# Side-chain changes in a minibinder for an Actinomycetes ATPase

The target is an ATPase from Actinomycetes.

Target sequence: MTTTGFDYVITRTLEAPVEQVWAAWTRADRYAQWANAEEVVLDVRPGGAWSSVMVIPGGTRVPLSGRYTEVVENKRLVIGMNVPGREELAIMTLDLAADGDQTRITLSQTLGSVEERDQSEFGSNMLLDGLTAFLSAA

Starting binder: SLTLEEKEKEARRILYEGLKKGDKKEFKERIMKFIDENGKTKEEKRELYELFKVQLILFAITFPPFAYEVFQEVLEEIERQ

A model of the two together, with the target as the first chain:
């Protein structure tokens, strides 16, 4: 059986050891700093719930929530997000590989349309720009 | 004479192109131009500002610092009118 969808894959080298990259995604205090998120709660385990409040330009506060589906420390984080009006989680996959004192991160998704794929890819590039800046300042 | 749907689509395009280009001044100018062309009263301009905020929510989950600055400056400009 062939699964169809519209994929994107982003790969970057981050100037931080893999443990620091992992912590930026999995420790609430670190995540809050770079993601402009408040009230961050992360139960980082397979099936664990996460929630946060996203603060967007203009100051609107948007509650987000979801569950992790895969957690392999320092290697793989599969993040599911609840989407209003949908029963299935929106899935984002992070793969981390140590590259000396740096980390190669691969972020991927499959979306239901070309428009969603292009918008999500651009949004994820902004996410990674923020993460890169955070890790460089640390 | 744009419909609501057309306004939403255009706002999304302005946001996408402005965020991608990263030119703060141009980004602000395009947002203000849209608001001034489609809103006559301060209240109508506030409604269009909210429309841009709604399109941001549908677009991405994180944003660069200049986007926060632009939205604050746009709001300030509307309120000065």
């Amino acid at each position: 059986m062939t699964t169809t969808g519209f994929d994107y894959v982003i790969t970057r080298t981050l100037e931080a050891p893999v443990e620091q990259v992992w912590a930026a995604w999995t420790r609430a205090d670190r995540y809050a700093q770079w993601a402009n998120a408040e009230e961050v709660v992360l139960d980082v385990r397979p099936g664990g719930a996460w929630s946060s409040v996203m603060v967007i330009p203009g100051g609107t506060r948007v509650p987000l929530s979801g569950r992790y589906t895969e957690v392999v420390e320092n290697k793989r984080l599969v993040i599911g997000m609840n989407v209003p009006g949908r029963e299935e989680l929106a899935i984002m996959t992070l793969d981390l590989a140590a590259d000396g004192d740096q980390t190669r991160i691969t972020l991927s998704q499959t979306l239901g349309s070309v428009e969603e794929r292009d918008q999500s890819e651009f949004g994820s590039n902004m996410l990674l720009d923020g993460l890169t800046a955070f890790l460089s300042a640390a | 004479s744009l419909t609501l749907e057309e306004k939403e689509k255009e706002a999304r395009r302005i946001l996408y192109e402005g965020l991608k280009k990263g030119d703060k001044k141009e980004f602000k100018e395009r947002i203000m131009k849209f608001i001034d062309e489609n809103g006559k009263t301060k209240e109508e301009k506030r409604e269009l500002y909210e429309l841009f905020k709604v399109q941001l929510i549908l677009f991405a989950i994180t944003f660069p610092p200049f986007a926060y600055e632009v939205f604050q400056e746009v709001l300030e400009e509307i309120e000065r009118q």

All structures and outcomes here are computed predictions, untested by experiment.

## Round 1: Phe66 to Glu

Problem: What does Phe66 to Glu, in binder helix 4, do to the starting design?

Solution: It is expected to help, and this variant becomes the incumbent, the design to beat. Neither residue steadily contacts the target, so the benefit may be indirect. Elsewhere, binder Arg13 gains a salt bridge to target Glu115, and binder Ile57 trades target Ile56 for Leu64.

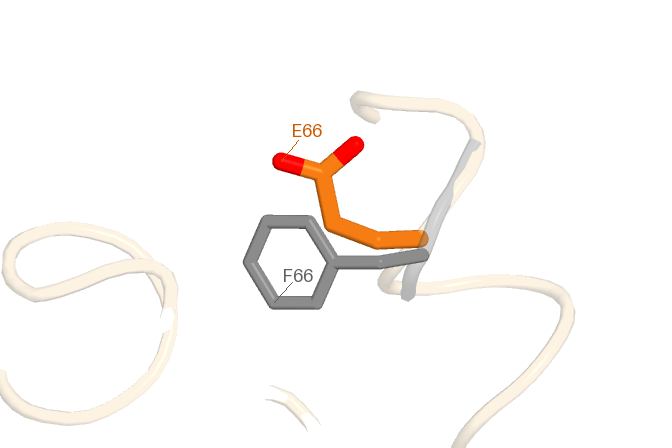
Phe66 to Glu, old side chain gray and new orange, with no target residues (otherwise blue) close enough to draw. These views use one predicted model apiece and draw its polar contacts as dashes; the text goes by what most predictions agree on, which may be fewer bonds.

## Round 2: Lys20 to Phe

Problem: How does Lys20 to Phe fare in helix 1?

Solution: It is predicted to be very damaging and is dropped. Lys20 lies against target Phe122, whereas the variant has no reliable bound structure. A rigid ring may not fit where a flexible chain does.

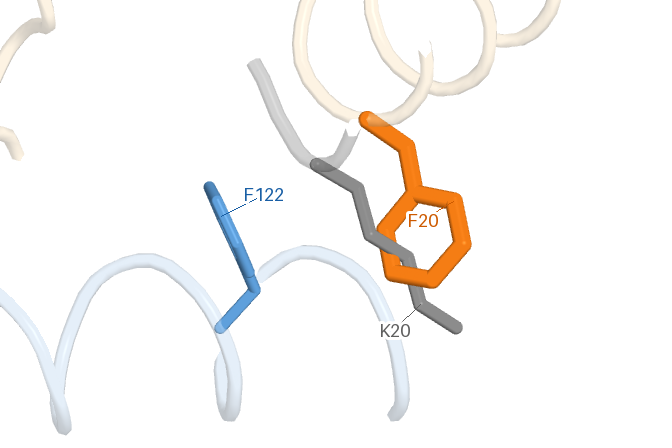
Lys20 to Phe, with target Phe122.

## Round 3: Lys9 to Asp, Arg13 to Asn, Val54 to Leu

Problem: What follows from Lys9 to Asp and Arg13 to Asn in helix 1, plus Val54 to Leu in helix 3?

Solution: The variant is a poorer predicted binder, so the incumbent stays. Both helix 1 positions lose salt bridges to target Glu115, and Leu54 only grazes target Pro84, where valine packs. Lost charge pairing is a plausible cause, though no change is isolated.

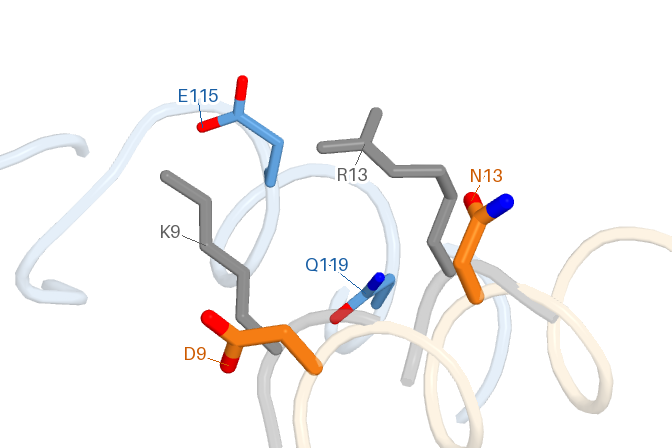
Arg13 to Asn and Lys9 to Asp, with target Glu115 and Gln119.

## Round 4: Arg12 to His, Phe63 to Met

Problem: How do Arg12 to His in helix 1 and Phe63 to Met in the loop after helix 3 perform?

Solution: The pair is strongly disfavored by the calculation and discarded. Arg12 forms a salt bridge with target Glu116 and a hydrogen bond with target Gln119, while Phe63 meets target Ile56. The variant cannot be placed confidently, and either change could be responsible.

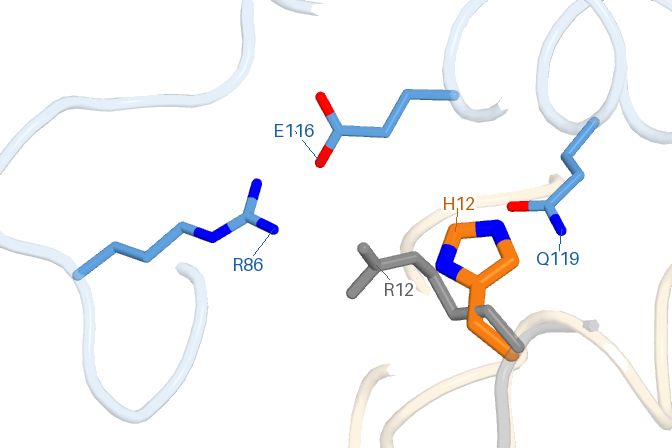
Arg12 to His, with target Arg86, Glu116 and Gln119.

## Round 5: Tyr16 to Ala

Problem: What is the effect of Tyr16 to Ala in helix 1?

Solution: It is expected to hurt greatly, so tyrosine stays. The ring covers target Asp118, Gln119 and Phe122. Alanine's methyl group probably cannot span that patch, and no convincing complex emerges.

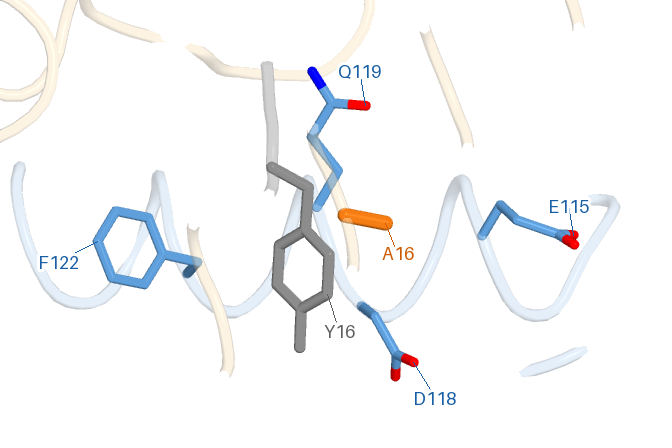
Tyr16 to Ala, with target Glu115, Asp118, Gln119 and Phe122.

## Round 6: Leu58 to Val, Ile61 to Gly, Leu75 to His

Problem: What happens with Leu58 to Val in helix 3, Ile61 to Gly in the loop and Leu75 to His in helix 4?

Solution: The set is superior by the score, and all three carry forward. Val58 keeps the contact with target Val83, Gly61 brushes less of the target than isoleucine does, and position 75 has no steady partner either way. These contacts do not explain the gain.

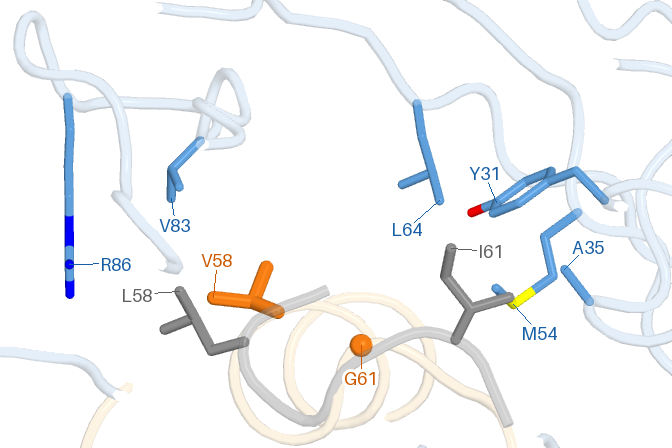
Ile61 to Gly and Leu58 to Val, with target residues including Met54, Leu64 and Val83.

## Round 7: Leu19 to Val, Glu50 to Ser, Tyr68 to Val

Problem: How do Leu19 to Val, Glu50 to Ser and Tyr68 to Val, in helices 1, 3 and 4, fare together?

Solution: They yield a far poorer predicted binder and are set aside. In the incumbent, Leu19 rests on target Phe122 and Met126, Glu50 grazes target Thr60, and Tyr68 meets target Pro57. With no dependable structure for the variant, the cause is unclear.

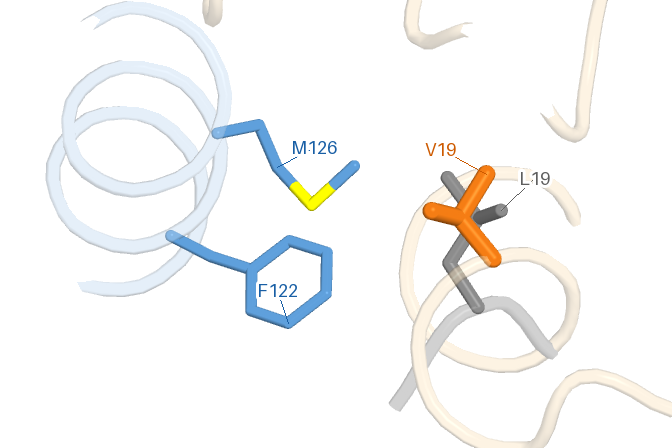
Leu19 to Val, with target Phe122 and Met126.

## Round 8: Lys9 to Asn, Lys20 to Leu, Glu50 to Leu

Problem: What comes of Lys9 to Asn, Lys20 to Leu and Glu50 to Leu?

Solution: The combination is inferior by the score and is not kept. Leu20 still packs against target Phe122, but positions 9 and 50 lose light contacts with target Glu115 and Thr60, respectively. Those losses may contribute, though the effects cannot be separated.

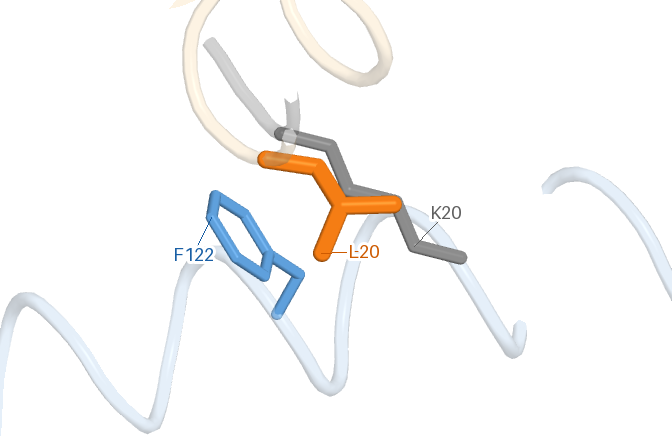
Lys20 to Leu, with target Phe122.

## Round 9: Arg12 to Asn

Problem: What does Arg12 to Asn do alone?

Solution: It is predicted to be severely damaging, so arginine remains. The change removes a positive charge near target Arg86, yet asparagine scarcely reaches target Gln119. Lost reach seems to outweigh any relief from repulsion.

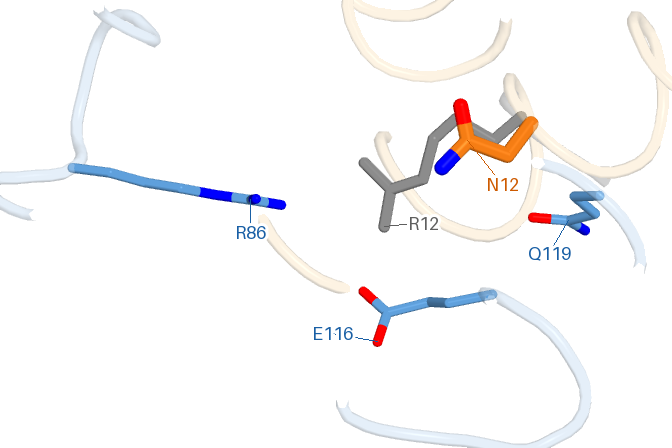
Arg12 to Asn, with target Arg86, Glu116 and Gln119.

## Round 10: Leu19 to Trp

Problem: How does the design respond to Leu19 to Trp?

Solution: The change is heavily disfavored by the calculation and dropped. Leucine sits against the nonpolar side chains of target Phe122 and Met126. Tryptophan gives no trustworthy placement, perhaps because it is too bulky.

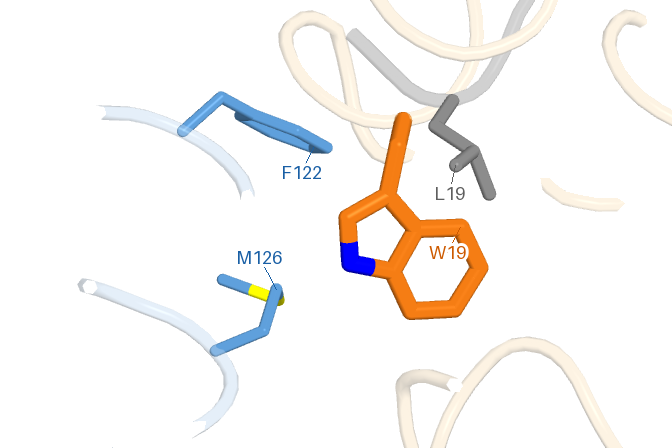
Leu19 to Trp, with target Phe122 and Met126.

## Round 11: Tyr68 to Val

Problem: How does Tyr68 to Val fare by itself?

Solution: It is predicted to be tolerated, about level with the incumbent, which stays. Both side chains pack against target Pro57, so the ring appears dispensable. Round 7's loss therefore probably involves Leu19 to Val or Glu50 to Ser.

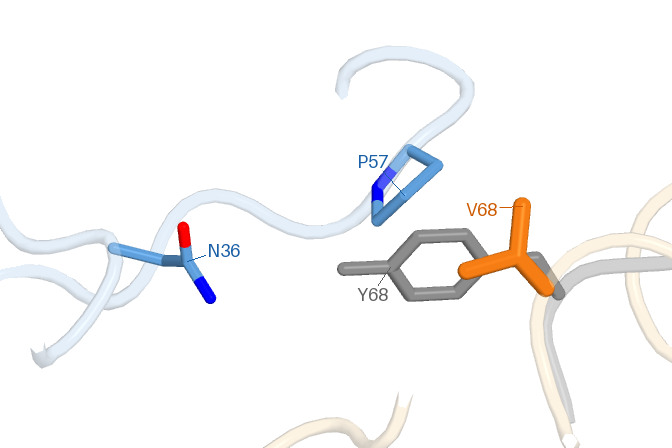
Tyr68 to Val, with target Asn36 and Pro57.

## Round 12: Phe59 to Met

Problem: What results from Phe59 to Met in helix 3?

Solution: It is predicted to be advantageous and is kept. Both residues contact target Gln119, but flexible methionine may settle there more easily. Binder Arg13 also gains packing with target Glu115, although binder Glu66 nears the like-charged target Asp129.

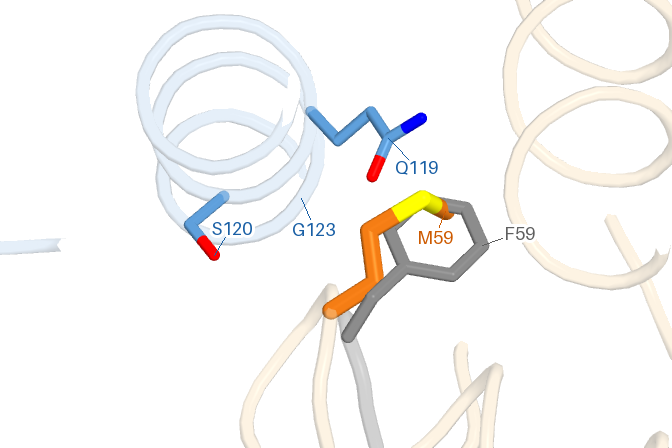
Phe59 to Met, with target Gln119, Ser120 and Gly123.

## Round 13: Arg12 to Met, Val58 to Leu

Problem: What happens when Arg12 to Met accompanies Val58 to Leu?

Solution: The variant is about equal by the score, and the incumbent stands. Met12 packs against target Gln119, giving up arginine's polar bonds but avoiding repulsion from target Arg86. Either residue at 58 meets target Val83. Alongside round 9, this suggests that length matters more than charge at position 12.

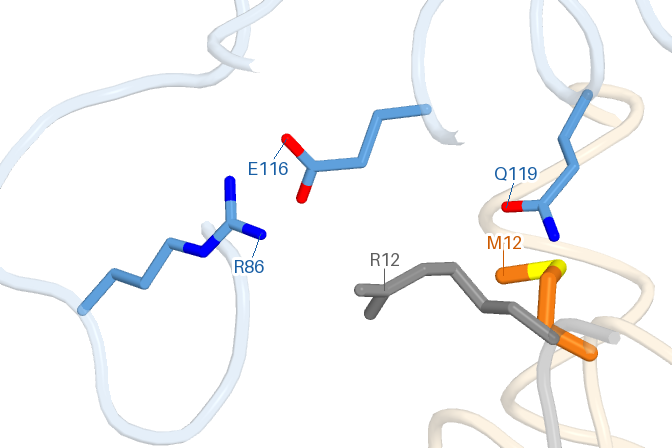
Arg12 to Met, with target Arg86, Glu116 and Gln119.

## Round 14: Gln55 to Trp

Problem: What does Gln55 to Trp do in helix 3?

Solution: It is favored by the calculation and carried forward. Neither residue holds a steady target contact, so the effect is probably indirect. Binder Glu8 gains a salt bridge to target Arg86 and binder Arg12 engages target Glu116 more fully, while binder Leu19 loses target Met126.

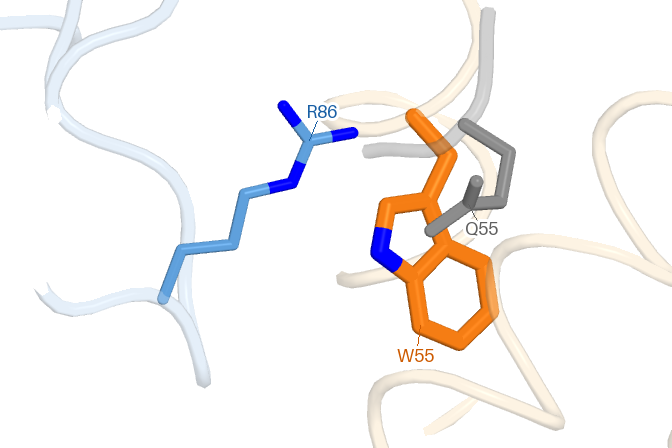
Gln55 to Trp, with target Arg86.

## Round 15: Ala60 to Leu

Problem: How does Ala60 to Leu perform at the end of helix 3?

Solution: It is expected to hurt, so alanine stays. Alanine sits on target Gly123, and leucine additionally reaches target Phe122 and Met126. However, hydrogen bonds to target Glu116 and Ser120 disappear elsewhere, suggesting that the bulk displaces the binder.

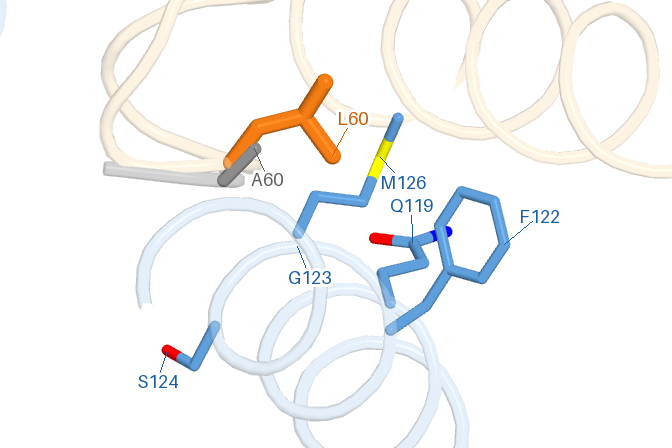
Ala60 to Leu, with target residues including Phe122, Gly123 and Met126.

## Round 16: Lys53 to Ala, Trp55 to Gln

Problem: What follows from Lys53 to Ala with Trp55 to Gln, both in helix 3?

Solution: The variant is a better predicted binder, and both changes are kept. Lys53 lies on target Thr60 and Val62, whereas Ala53 meets target Ile56, as binder Tyr49 now does. Position 55 still lacks a steady partner. Binder Leu19 regains target Met126, while round 14's added contacts vanish. Alanine may allow closer nonpolar packing, but it is not tested alone.

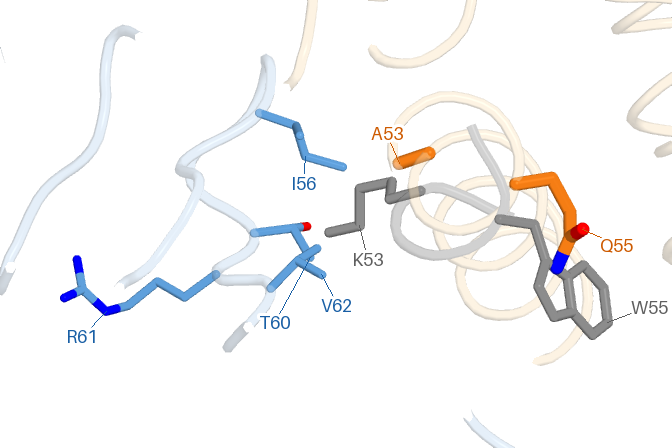
Lys53 to Ala and Trp55 to Gln, with target Ile56, Thr60, Arg61 and Val62.

## The resulting design

The round 16 variant is the best overall and a far better predicted binder than the start. It carries Lys53 to Ala, Leu58 to Val, Phe59 to Met, Ile61 to Gly, Phe66 to Glu and Leu75 to His.

Final binder: SLTLEEKEKEARRILYEGLKKGDKKEFKERIMKFIDENGKTKEEKRELYELFAVQLIVMAGTFPPEAYEVFQEVHEEIERQ

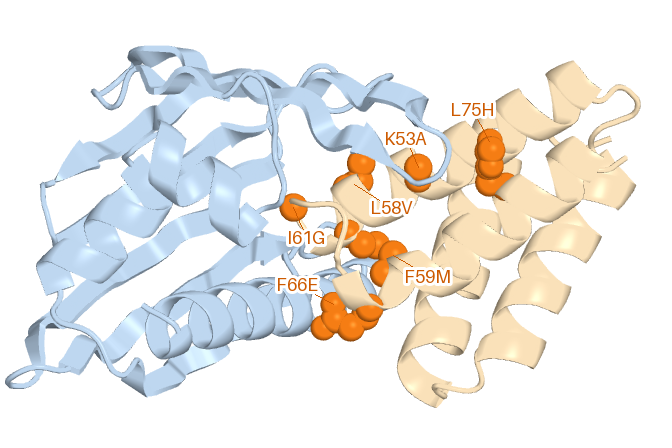
The final complex, target pale blue and binder pale orange, with side chains that differ from the start as orange spheres.

## What this target wants

Along the target helix from Glu115 to Met126, the predictions favor a binder with a long side chain at 12, tyrosine's broad ring at 16, medium-sized leucine at 19 and flexible lysine at 20. Binder Arg13 supplies a modelled salt bridge to target Glu115. From helix 3, flexible Met59 and small Ala60 are preferred against the same target helix.

Around target Ile56 and Pro57, the models favor nonpolar packing from binder Tyr49, Ala53, Phe63 and either tyrosine or valine at 68. Glutamate outranks phenylalanine at 66, for reasons the contacts leave unclear.

The predictions argue against short side chains at binder positions 12 and 16, bulky rings at 19 and 20, and leucine at 60, even though it touches more of the target than alanine does.